The target was a winged helix-turn-helix transcriptional regulator from Nitrospinota.

Target sequence: MSSYTALMTKQPDTGECARILKALGDESRLHIVRHLLQGEKNVSELVDLLAMPQPQVSHHLSILRASGLTGSRREGTRIINFIEPEVRSLLTKESLGLDFGCCSIQFDERGPAS

Starting binder sequence: SKFLRDLANYIKDFDKLFSSFLSKKALKALRAWRKNIGDRKAAEKAGDAFMKELEKAMDKTPDMIFLDDAEYLASQHEKMKEFYKELEANQ

Folding the sequences together gives this model.
Amino acid sequence: MSSYTALMTKQPDTGECARILKALGDESRLHIVRHLLQGEKNVSELVDLLAMPQPQVSHHLSILRASGLTGSRREGTRIINFIEPEVRSLLTKESLGLDFGCCSIQFDERGPAS
Amino acid sequence: SKFLRDLANYIKDFDKLFSSFLSKKALKALRAWRKNIGDRKAAEKAGDAFMKELEKAMDKTPDMIFLDDAEYLASQHEKMKEFYKELEANQ
Repeated sequence: MSSYTALMTKQPDTGECARILKALGDESRLHIVRHLLQGEKNVSELVDLLAMPQPQVSHHLSILRASGLTGSRREGTRIINFIEPEVRSLLTKESLGLDFGCCSIQFDERGPAS
Repeated sequence: SKFLRDLANYIKDFDKLFSSFLSKKALKALRAWRKNIGDRKAAEKAGDAFMKELEKAMDKTPDMIFLDDAEYLASQHEKMKEFYKELEANQ
């Protein structure tokens, strides 16, 4: 509650920006992030959605997790992947991009024209 | 069937890559599952036994590569059950 009044710099440090850019500097990882922005998914769902072999999906997830963009939780044998809540709070109003302060990323428009 | 052949090959690769994460009981069940993949009752029994041991193995390690592959194999086990259910419904 009181943390909202702490004036945080809007500029993440250069190291955070570099980690974000490295994690998102891959076409497959951008696709994964786009899918996860629409809802949490396990590995099997991502394999099907991307038509990508599971080892490649898992490799990309490991990079996204290390960057702090995505997290995971275990439900029995399922590993549920999701966009970290802190990252979700950076969504633009149209859910078409993410604004990290240091940089911003816009995805291709796929929704209604207006 | 292509699905069952692909699953059996994945089980073989999983065994090769991750046997060190698995108990002897888990390995026995995994190998029985692959051996019996073409017999619905035997495959489901061995697969169910393996899933119980897999969850225990997943509890013991933070290795996300293993965990992701284990989750995928668990999802393939569910797909096998659906495959057999559909096969029998069409007979």

All structures were generated by a model, and all effects on binding were predicted from those structures rather than measured.

## Step 1: Met58, Met64 and Tyr72

The binder received three edits: Met58 to Glu, Met64 to Glu and Tyr72 to Ser. Met58, in helix 3, had rested against target Arg74, Thr77 and Ile79. In helix 4, Met64 had grazed target Arg65, Ser72 and Ile79, while Tyr72 had covered target Ser44, Val47 and Gln54.

Were the binder to take on these edits, the predicted result would be a loss of binding. The variant could not be placed reliably on the target, and the starting design remained the baseline. Removing so much nonpolar surface probably contributed, although no single edit could be blamed.

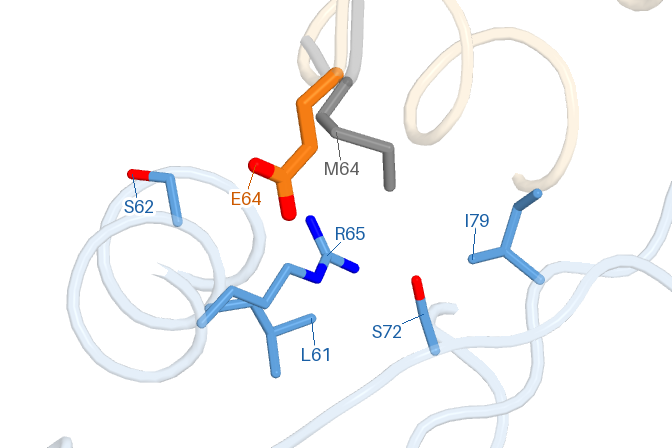
Binder Met64 to Glu is overlaid on the earlier pose, with the old side chain in gray, the new one in orange, and target Leu61, Ser62, Arg65, Ser72 and Ile79 in blue. The close-ups each come from a single predicted structure, whose polar contacts are dashed; the text follows the consensus of the predictions, so the two can differ.

## Step 2: Glu55

The edit Glu55 to Gln neutralized a side chain in binder helix 3 that had lain against the target's loop residues Gly76 and Thr77.

Our model suggested that this edit hindered recognition of the target, so it was discarded. No dependable bound arrangement emerged. The two side chains are similar in size and Glu55 had formed no salt bridge to the target, so the contacts left the loss unexplained.

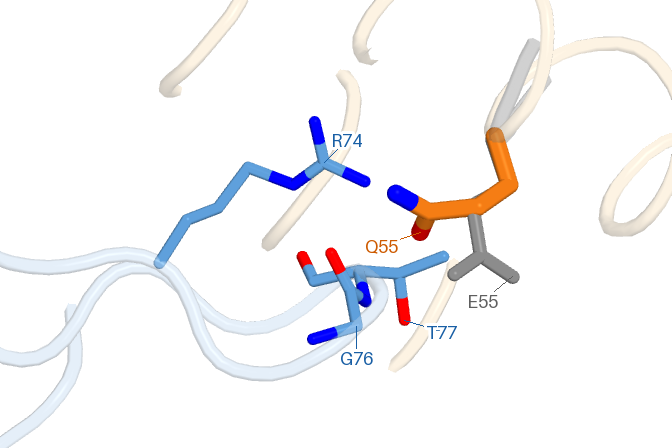
Binder Glu55 to Gln is overlaid on the earlier pose beside target Arg74, Gly76 and Thr77.

## Step 3: Met58

The edit Met58 to Ser shortened the binder side chain that had spanned target Arg74, Thr77 and Ile79.

The computed effect on binding was detrimental, and the baseline stood. The variant's position on the target was uncertain. Serine was probably too short to replace the packing of methionine across the target's two strands and their connecting loop.

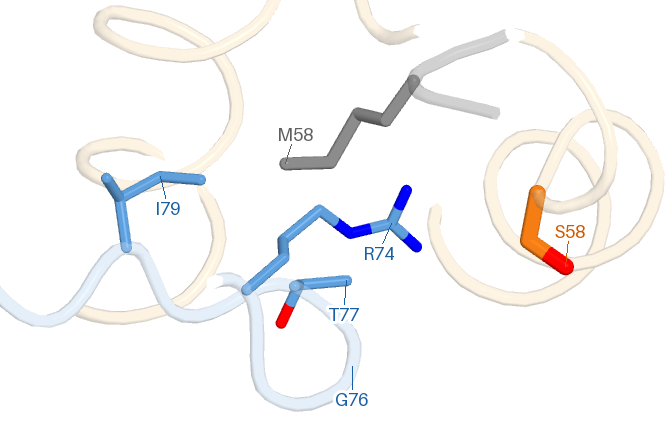
Binder Met58 to Ser is overlaid on the earlier pose near target Arg74, Gly76, Thr77 and Ile79.

## Step 4: Asp69

In binder helix 4, Asp69 to Glu lengthened an acidic residue that had only brushed target Gln54.

With this edit, the predicted result was a large improvement in binding, and the variant became the baseline. Glu69 itself still made only marginal contact with target Gln54. Elsewhere, binder Tyr10 settled against that glutamine and binder Asp68 gained a hydrogen bond to target Ser58. Binder Glu55 lost its contact with target Gly76, and binder Glu71 its hydrogen bond to target Asn42. The benefit may have been indirect, since glutamate favors helices more than aspartate does and could have steadied its neighbors.

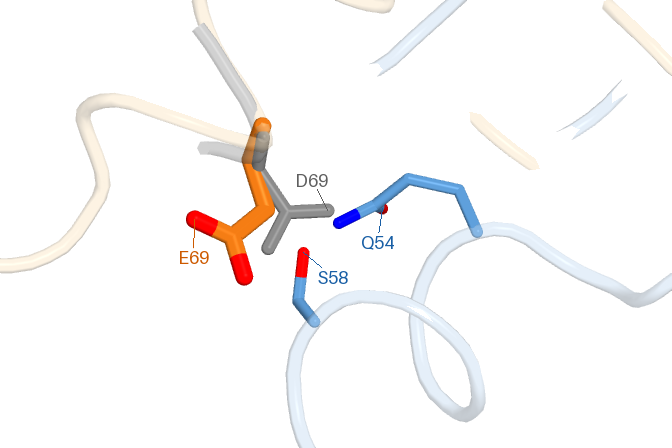
Binder Asp69 to Glu is shown with target Gln54 and Ser58.

## Step 5: Glu55, Glu69 and Ala74

This step combined the binder edits Glu55 to Arg, Glu69 to Tyr and Ala74 to Gln. Glu55 and Ala74 had both touched target Thr77, while Glu69 had scarcely reached target Gln54.

Our model suggested that the combination enhanced recognition of the target, and all three edits entered the baseline. Arg55 and Gln74 kept contact with target Thr77, and Tyr69 lay against target Gln54 and Pro55. Binder Met64 gained packing against target Arg65, whereas binder Tyr10 and Glu71 lost theirs against target Gln54 and Thr77, respectively. An aromatic ring suits the nonpolar surface of proline, making Tyr69 a plausible contributor, but its effect was not isolated.

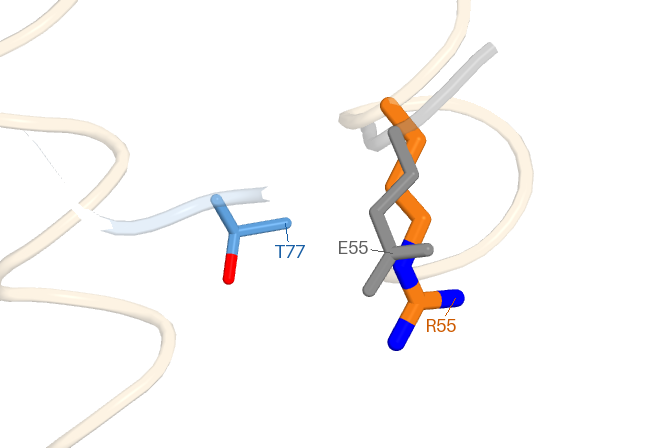
Binder Glu55 to Arg is shown beside target Thr77.

## Step 6: Ile65, Glu71 and Tyr72

Binder helix 4 received Ile65 to Val, Glu71 to Asp and Tyr72 to Met. Ile65 had skimmed target Ser58 and Ser62, and Tyr72 had covered target Ser44, Val47 and Gln54. Glu71 had nestled against target Asn42, Val43 and Arg78, hydrogen bonding to the target backbone at Val43, Ser44 and Ile79 and to the Ser44 side chain.

The predicted effect on binding was strongly detrimental, and the edits were dropped. Val65 made no stable contact, while Met72 kept the tyrosine's partners. Asp71 engaged only target Arg78 and Ile79, forming a salt bridge with the arginine, which also drew in binder Ser75 and Glu78. The shorter acid may have been unable to reach target Val43 and Ser44, though the other edits could have shared responsibility.

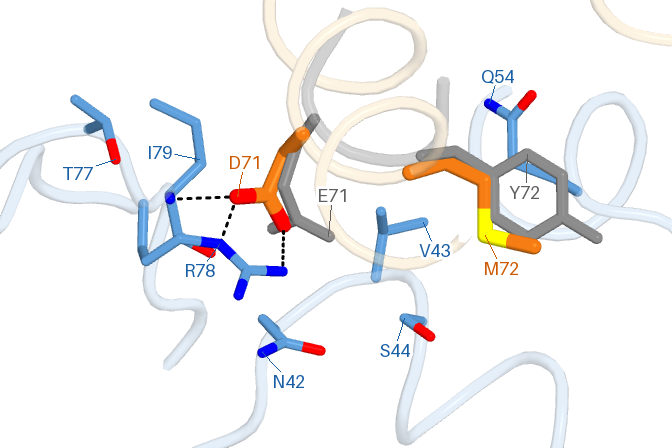
Binder Glu71 to Asp and Tyr72 to Met are shown with target Asn42, Val43, Ser44, Gln54, Thr77, Arg78 and Ile79.

## Step 7: Leu87

The edit Leu87 to Lys fell near the end of binder helix 4, where the leucine had made no lasting contact with the target.

Were the binder to adopt it, essentially no change in binding would be expected, and the baseline was retained. Lys87 also stayed clear of the target, which probably explained the tolerance. Binder Glu71 traded its hydrogen bonds to target Ser44 for one to target Asn42 and packing against target Ile79.

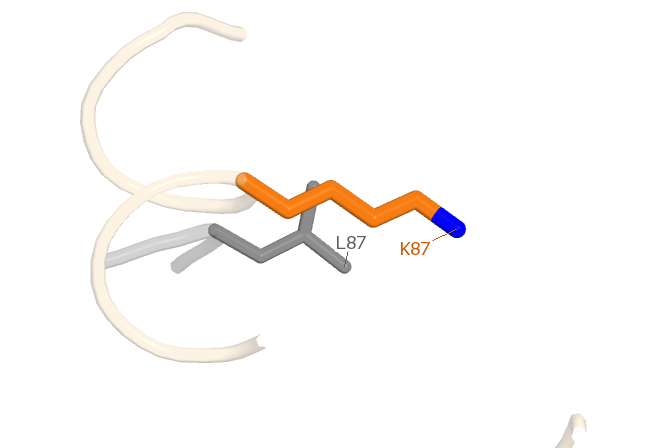
Binder Leu87 to Lys is shown with no target residue near enough to draw.

## Step 8: Met64

The edit Met64 to Ile put a branched side chain where the binder's methionine had leaned on target Arg65.

Our model suggested that it did not appreciably affect recognition of the target, and Met64 stayed. Ile64 made the same contact, implying that either nonpolar residue could lie along the arginine.

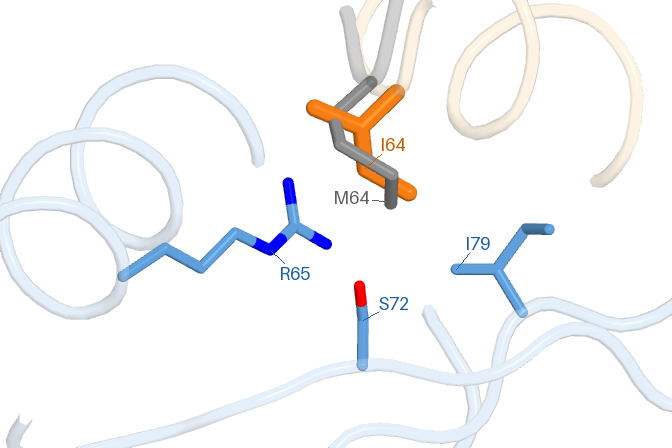
Binder Met64 to Ile is shown with target Arg65, Ser72 and Ile79.

## Step 9: Met58

Next came Met58 to Ile. In the baseline, this binder methionine had contacted target Arg74 and Thr77, and its backbone had hydrogen bonded to the arginine.

The modelled effect on binding was detrimental, so the edit was not kept. Ile58 preserved the hydrogen bond and the Thr77 contact but no longer packed against target Arg74. Binder Asp68 lost contact with target Val43, and binder Glu71 exchanged its bonds to the backbone of target Val43 and Ser44 for one to target Asn42. Nonpolar character alone thus seemed insufficient without the reach and flexibility of methionine.

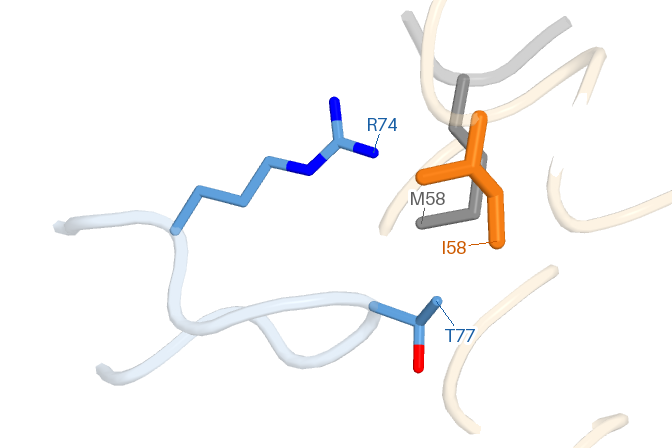
Binder Met58 to Ile is shown beside target Arg74 and Thr77.

## Step 10: Tyr69, Tyr72 and Ser75

The binder edits Tyr69 to Val, Tyr72 to Phe and Ser75 to His ran along one face of helix 4. Tyr69 had touched target Gln54 and Pro55, Tyr72 had touched target Ser44, Val47 and Gln54, and Ser75 had hydrogen bonded to target Ser44.

The predicted result was a large loss of binding, leaving the baseline unchanged. The model found no convincing placement. Reduced packing at position 69, the missing hydroxyl at 72 or crowding at 75 could each have contributed.

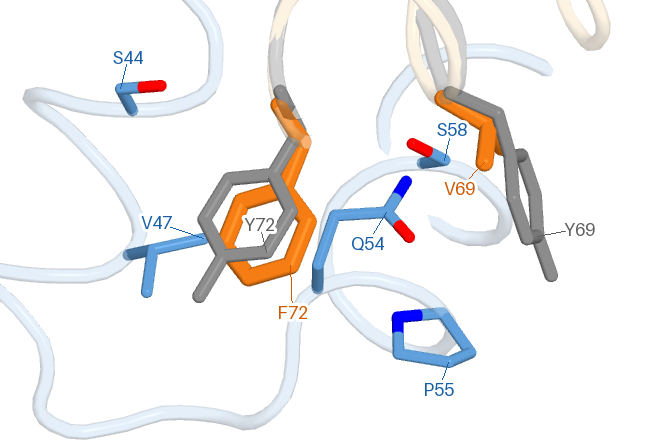
Binder Tyr72 to Phe and Tyr69 to Val are shown with target Ser44, Val47, Gln54, Pro55 and Ser58.

## Step 11: Gln74

The edit Gln74 to Ala restored the starting residue at a site in binder helix 4 where glutamine had touched target Thr77.

Our model suggested that the reversion enhanced recognition of the target, and it was carried into the baseline. Ala74 kept the contact, and binder Glu71 regained its own packing against target Thr77. A small, helix-favoring residue probably let the target loop sit more snugly. By inference, the gain in step 5 had come from one or both of the other edits.

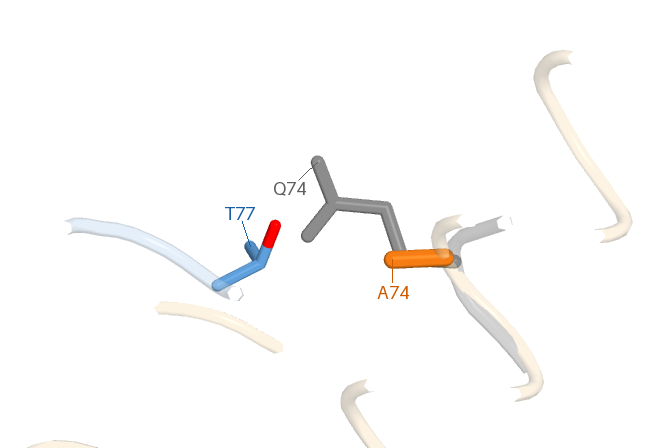
Binder Gln74 to Ala is shown beside target Thr77.

## Step 12: Glu71, Ser75 and Lys79

Binder helix 4 received Glu71 to Leu, Ser75 to Ala and Lys79 to Arg. Glu71 had hydrogen bonded to target Val43, Ser44 and Ile79, Ser75 had bonded to target Ser44, and Lys79 had formed a salt bridge with target Asp48.

The computed effect on binding was severely detrimental, and none of the edits was retained. No reliable complex was obtained. Arginine preserved the positive charge, whereas leucine and alanine cannot form side-chain hydrogen bonds, so the loss of those bonds was a likely, though unproven, cause.

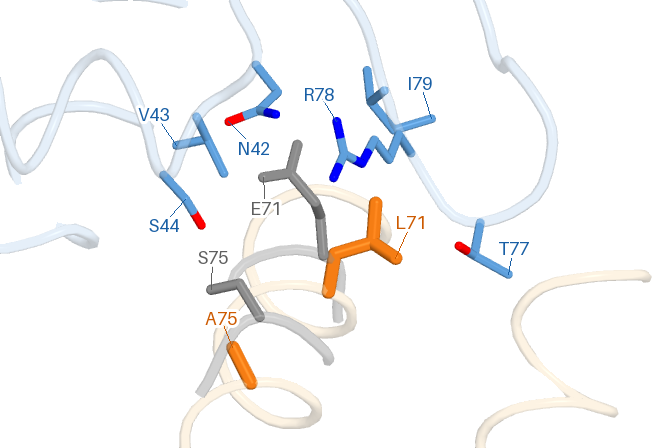
Binder Glu71 to Leu and Ser75 to Ala are shown with target Asn42, Val43, Ser44, Thr77, Arg78 and Ile79.

## Step 13: Arg55

The edit Arg55 to Leu removed the charge from a binder residue that had rested on target Thr77.

Were the binder to take on this edit, predicted binding would stay about the same, and Arg55 was kept. Leu55 met the same threonine, suggesting that this contact did not require a positive charge.

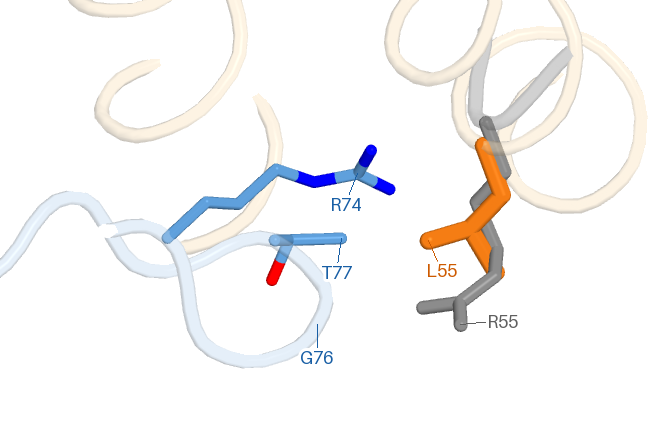
Binder Arg55 to Leu is shown with target Arg74, Gly76 and Thr77.

## Step 14: Tyr10, Arg55 and Asp59

This step joined Tyr10 to Phe, in binder helix 1, with Arg55 to Ala and Asp59 to Thr, in helix 3. Tyr10 had hydrogen bonded to target Gln54, Arg55 had touched target Thr77, and Asp59 had formed a salt bridge with target Arg74.

Our model suggested that these edits hindered recognition of the target, and the baseline held. Phe10 touched target Gln54 without a hydrogen bond. Ala55 left target Thr77 and bonded through its backbone to target Arg74, while binder Met58 lost its equivalent bond. Thr59 hardly reached that arginine. The broken salt bridge may have mattered, but could not be separated from the other losses.

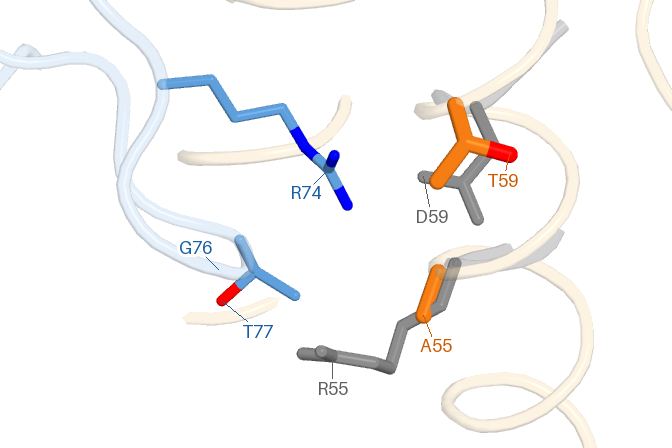
Binder Arg55 to Ala and Asp59 to Thr are shown with target Arg74, Gly76 and Thr77.

## Step 15: Glu71

The edit Glu71 to Arg reversed the charge of the binder residue that had bonded to the target backbone at Val43, Ser44 and Ile79.

The predicted effect on binding was strongly detrimental, and the edit was discarded. The variant had no well-defined position on the target. A carboxylate can accept hydrogen bonds from backbone amides, a role that the bulkier arginine, a donor, presumably could not fill.

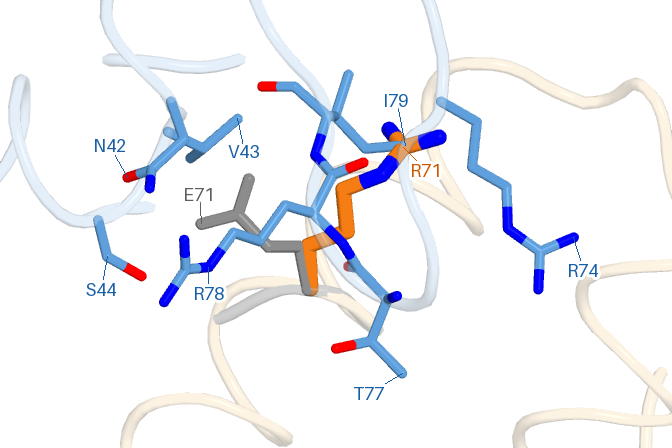
Binder Glu71 to Arg is overlaid on the earlier pose among target Asn42, Val43, Ser44, Arg74, Thr77, Arg78 and Ile79.

## Step 16: Arg55, Leu67 and Lys79

The binder edits were Arg55 to Gln, Leu67 to Val and Lys79 to Thr. Arg55 had contacted target Thr77, Leu67 in helix 4 had lain against target Ile79, and Lys79 had paired with target Asp48.

The expected result was a large loss of binding, so the baseline remained. Gln55 bonded through its backbone to target Arg74 and Val67 still met target Ile79, but Thr79 had no persistent partner. Binder Ala74 lost target Thr77, and binder Glu71 gave up its bonds to target Ser44 while gaining contacts with target Asn42 and Ile79. Losing the salt bridge and shortening the other side chains may together have unsettled helix 4.

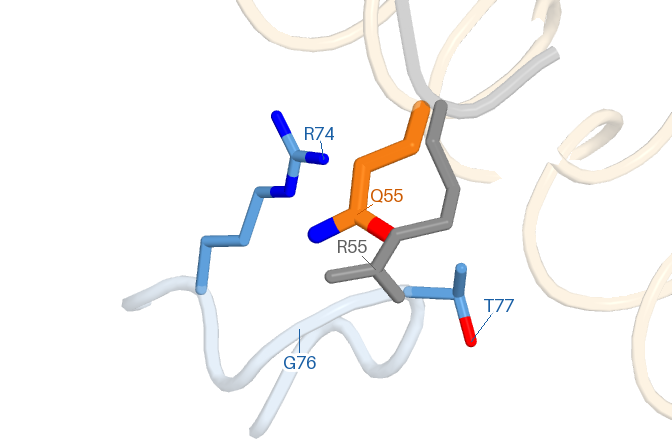
Binder Arg55 to Gln is shown near target Arg74, Gly76 and Thr77.

## Step 17: Glu71

The edit Glu71 to Val placed a short, nonpolar residue where the binder's glutamate had hydrogen bonded to target Val43, Ser44 and Ile79.

Our model suggested that it greatly hindered recognition of the target, and Glu71 was retained. Val71 touched target Val43 and Ile79 but formed no hydrogen bonds. Binder Asp68 and Ala74 also lost contact with target Val43 and Thr77, respectively. Nonpolar packing apparently could not replace the polar network.

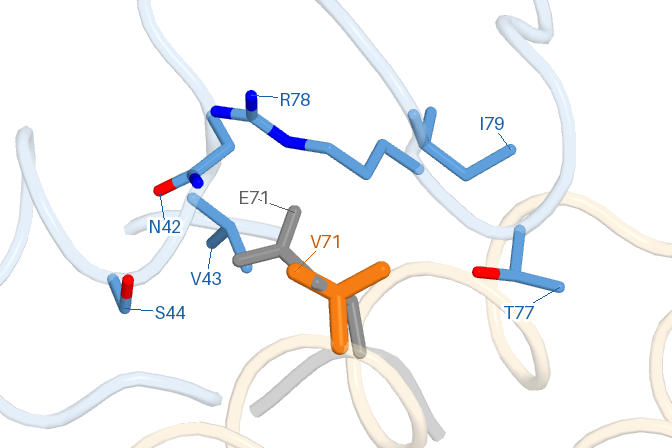
Binder Glu71 to Val is shown with target Asn42, Val43, Ser44, Thr77, Arg78 and Ile79.

## Step 18: Tyr69

The edit Tyr69 to Phe removed the hydroxyl from the binder ring that had lain against target Gln54 and Pro55.

The computed effect on binding was roughly neutral, and Tyr69 stayed. Phe69 kept both contacts, suggesting that they depended on the ring rather than its hydroxyl.

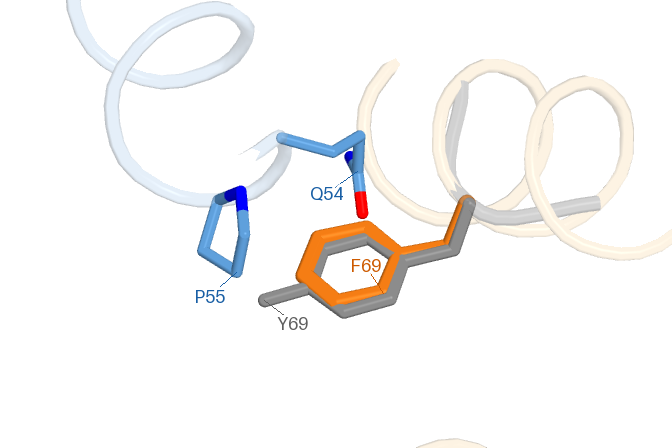
Binder Tyr69 to Phe is shown beside target Gln54 and Pro55.

## The resulting design and the target's preferences

The best design was the baseline established in step 11. It differed from the start only by Glu55 to Arg and Asp69 to Tyr, yet was predicted to bind far better, with a confidently modelled interface.

Final binder sequence: SKFLRDLANYIKDFDKLFSSFLSKKALKALRAWRKNIGDRKAAEKAGDAFMKELRKAMDKTPDMIFLDYAEYLASQHEKMKEFYKELEANQ

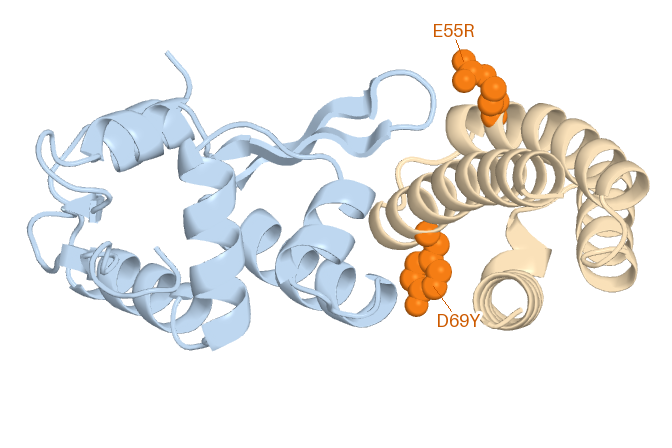
The final complex is shown with the target in pale blue, the binder in pale orange and the side chains that differ from the start as orange spheres.

Most clearly, the predictions favored glutamate at binder position 71, where it bonded to the backbone of target Val43, Ser44 and Ile79. Arginine or valine alone was strongly disfavored there, as were combinations containing aspartate or leucine. They also favored a long, flexible methionine over serine or isoleucine at binder position 58, against target Arg74 and Thr77, and a small alanine over glutamine at binder position 74. At binder position 69, glutamate was much preferred to aspartate, and in the best design tyrosine and phenylalanine served about equally against target Gln54 and Pro55.

Evidence for other contacts was less direct. Binder Asp59 and Lys79 formed salt bridges with target Arg74 and Asp48, binder Tyr10 and Ser75 supplied hydrogen bonds, and binder Leu67 and Tyr72 provided bulky packing. All were changed only in combinations, each of which weakened predicted binding. Binder Asp68, paired with target Arg65 and Ser58, was never varied. Leucine at binder position 55, isoleucine at 64 and lysine at 87 were tolerated, although glutamine at 55 was disfavored in the starting design. Overall, the predictions favored preserving the polar network around binder Glu71 and avoiding shorter replacements for the long packing and salt-bridging side chains that flanked it.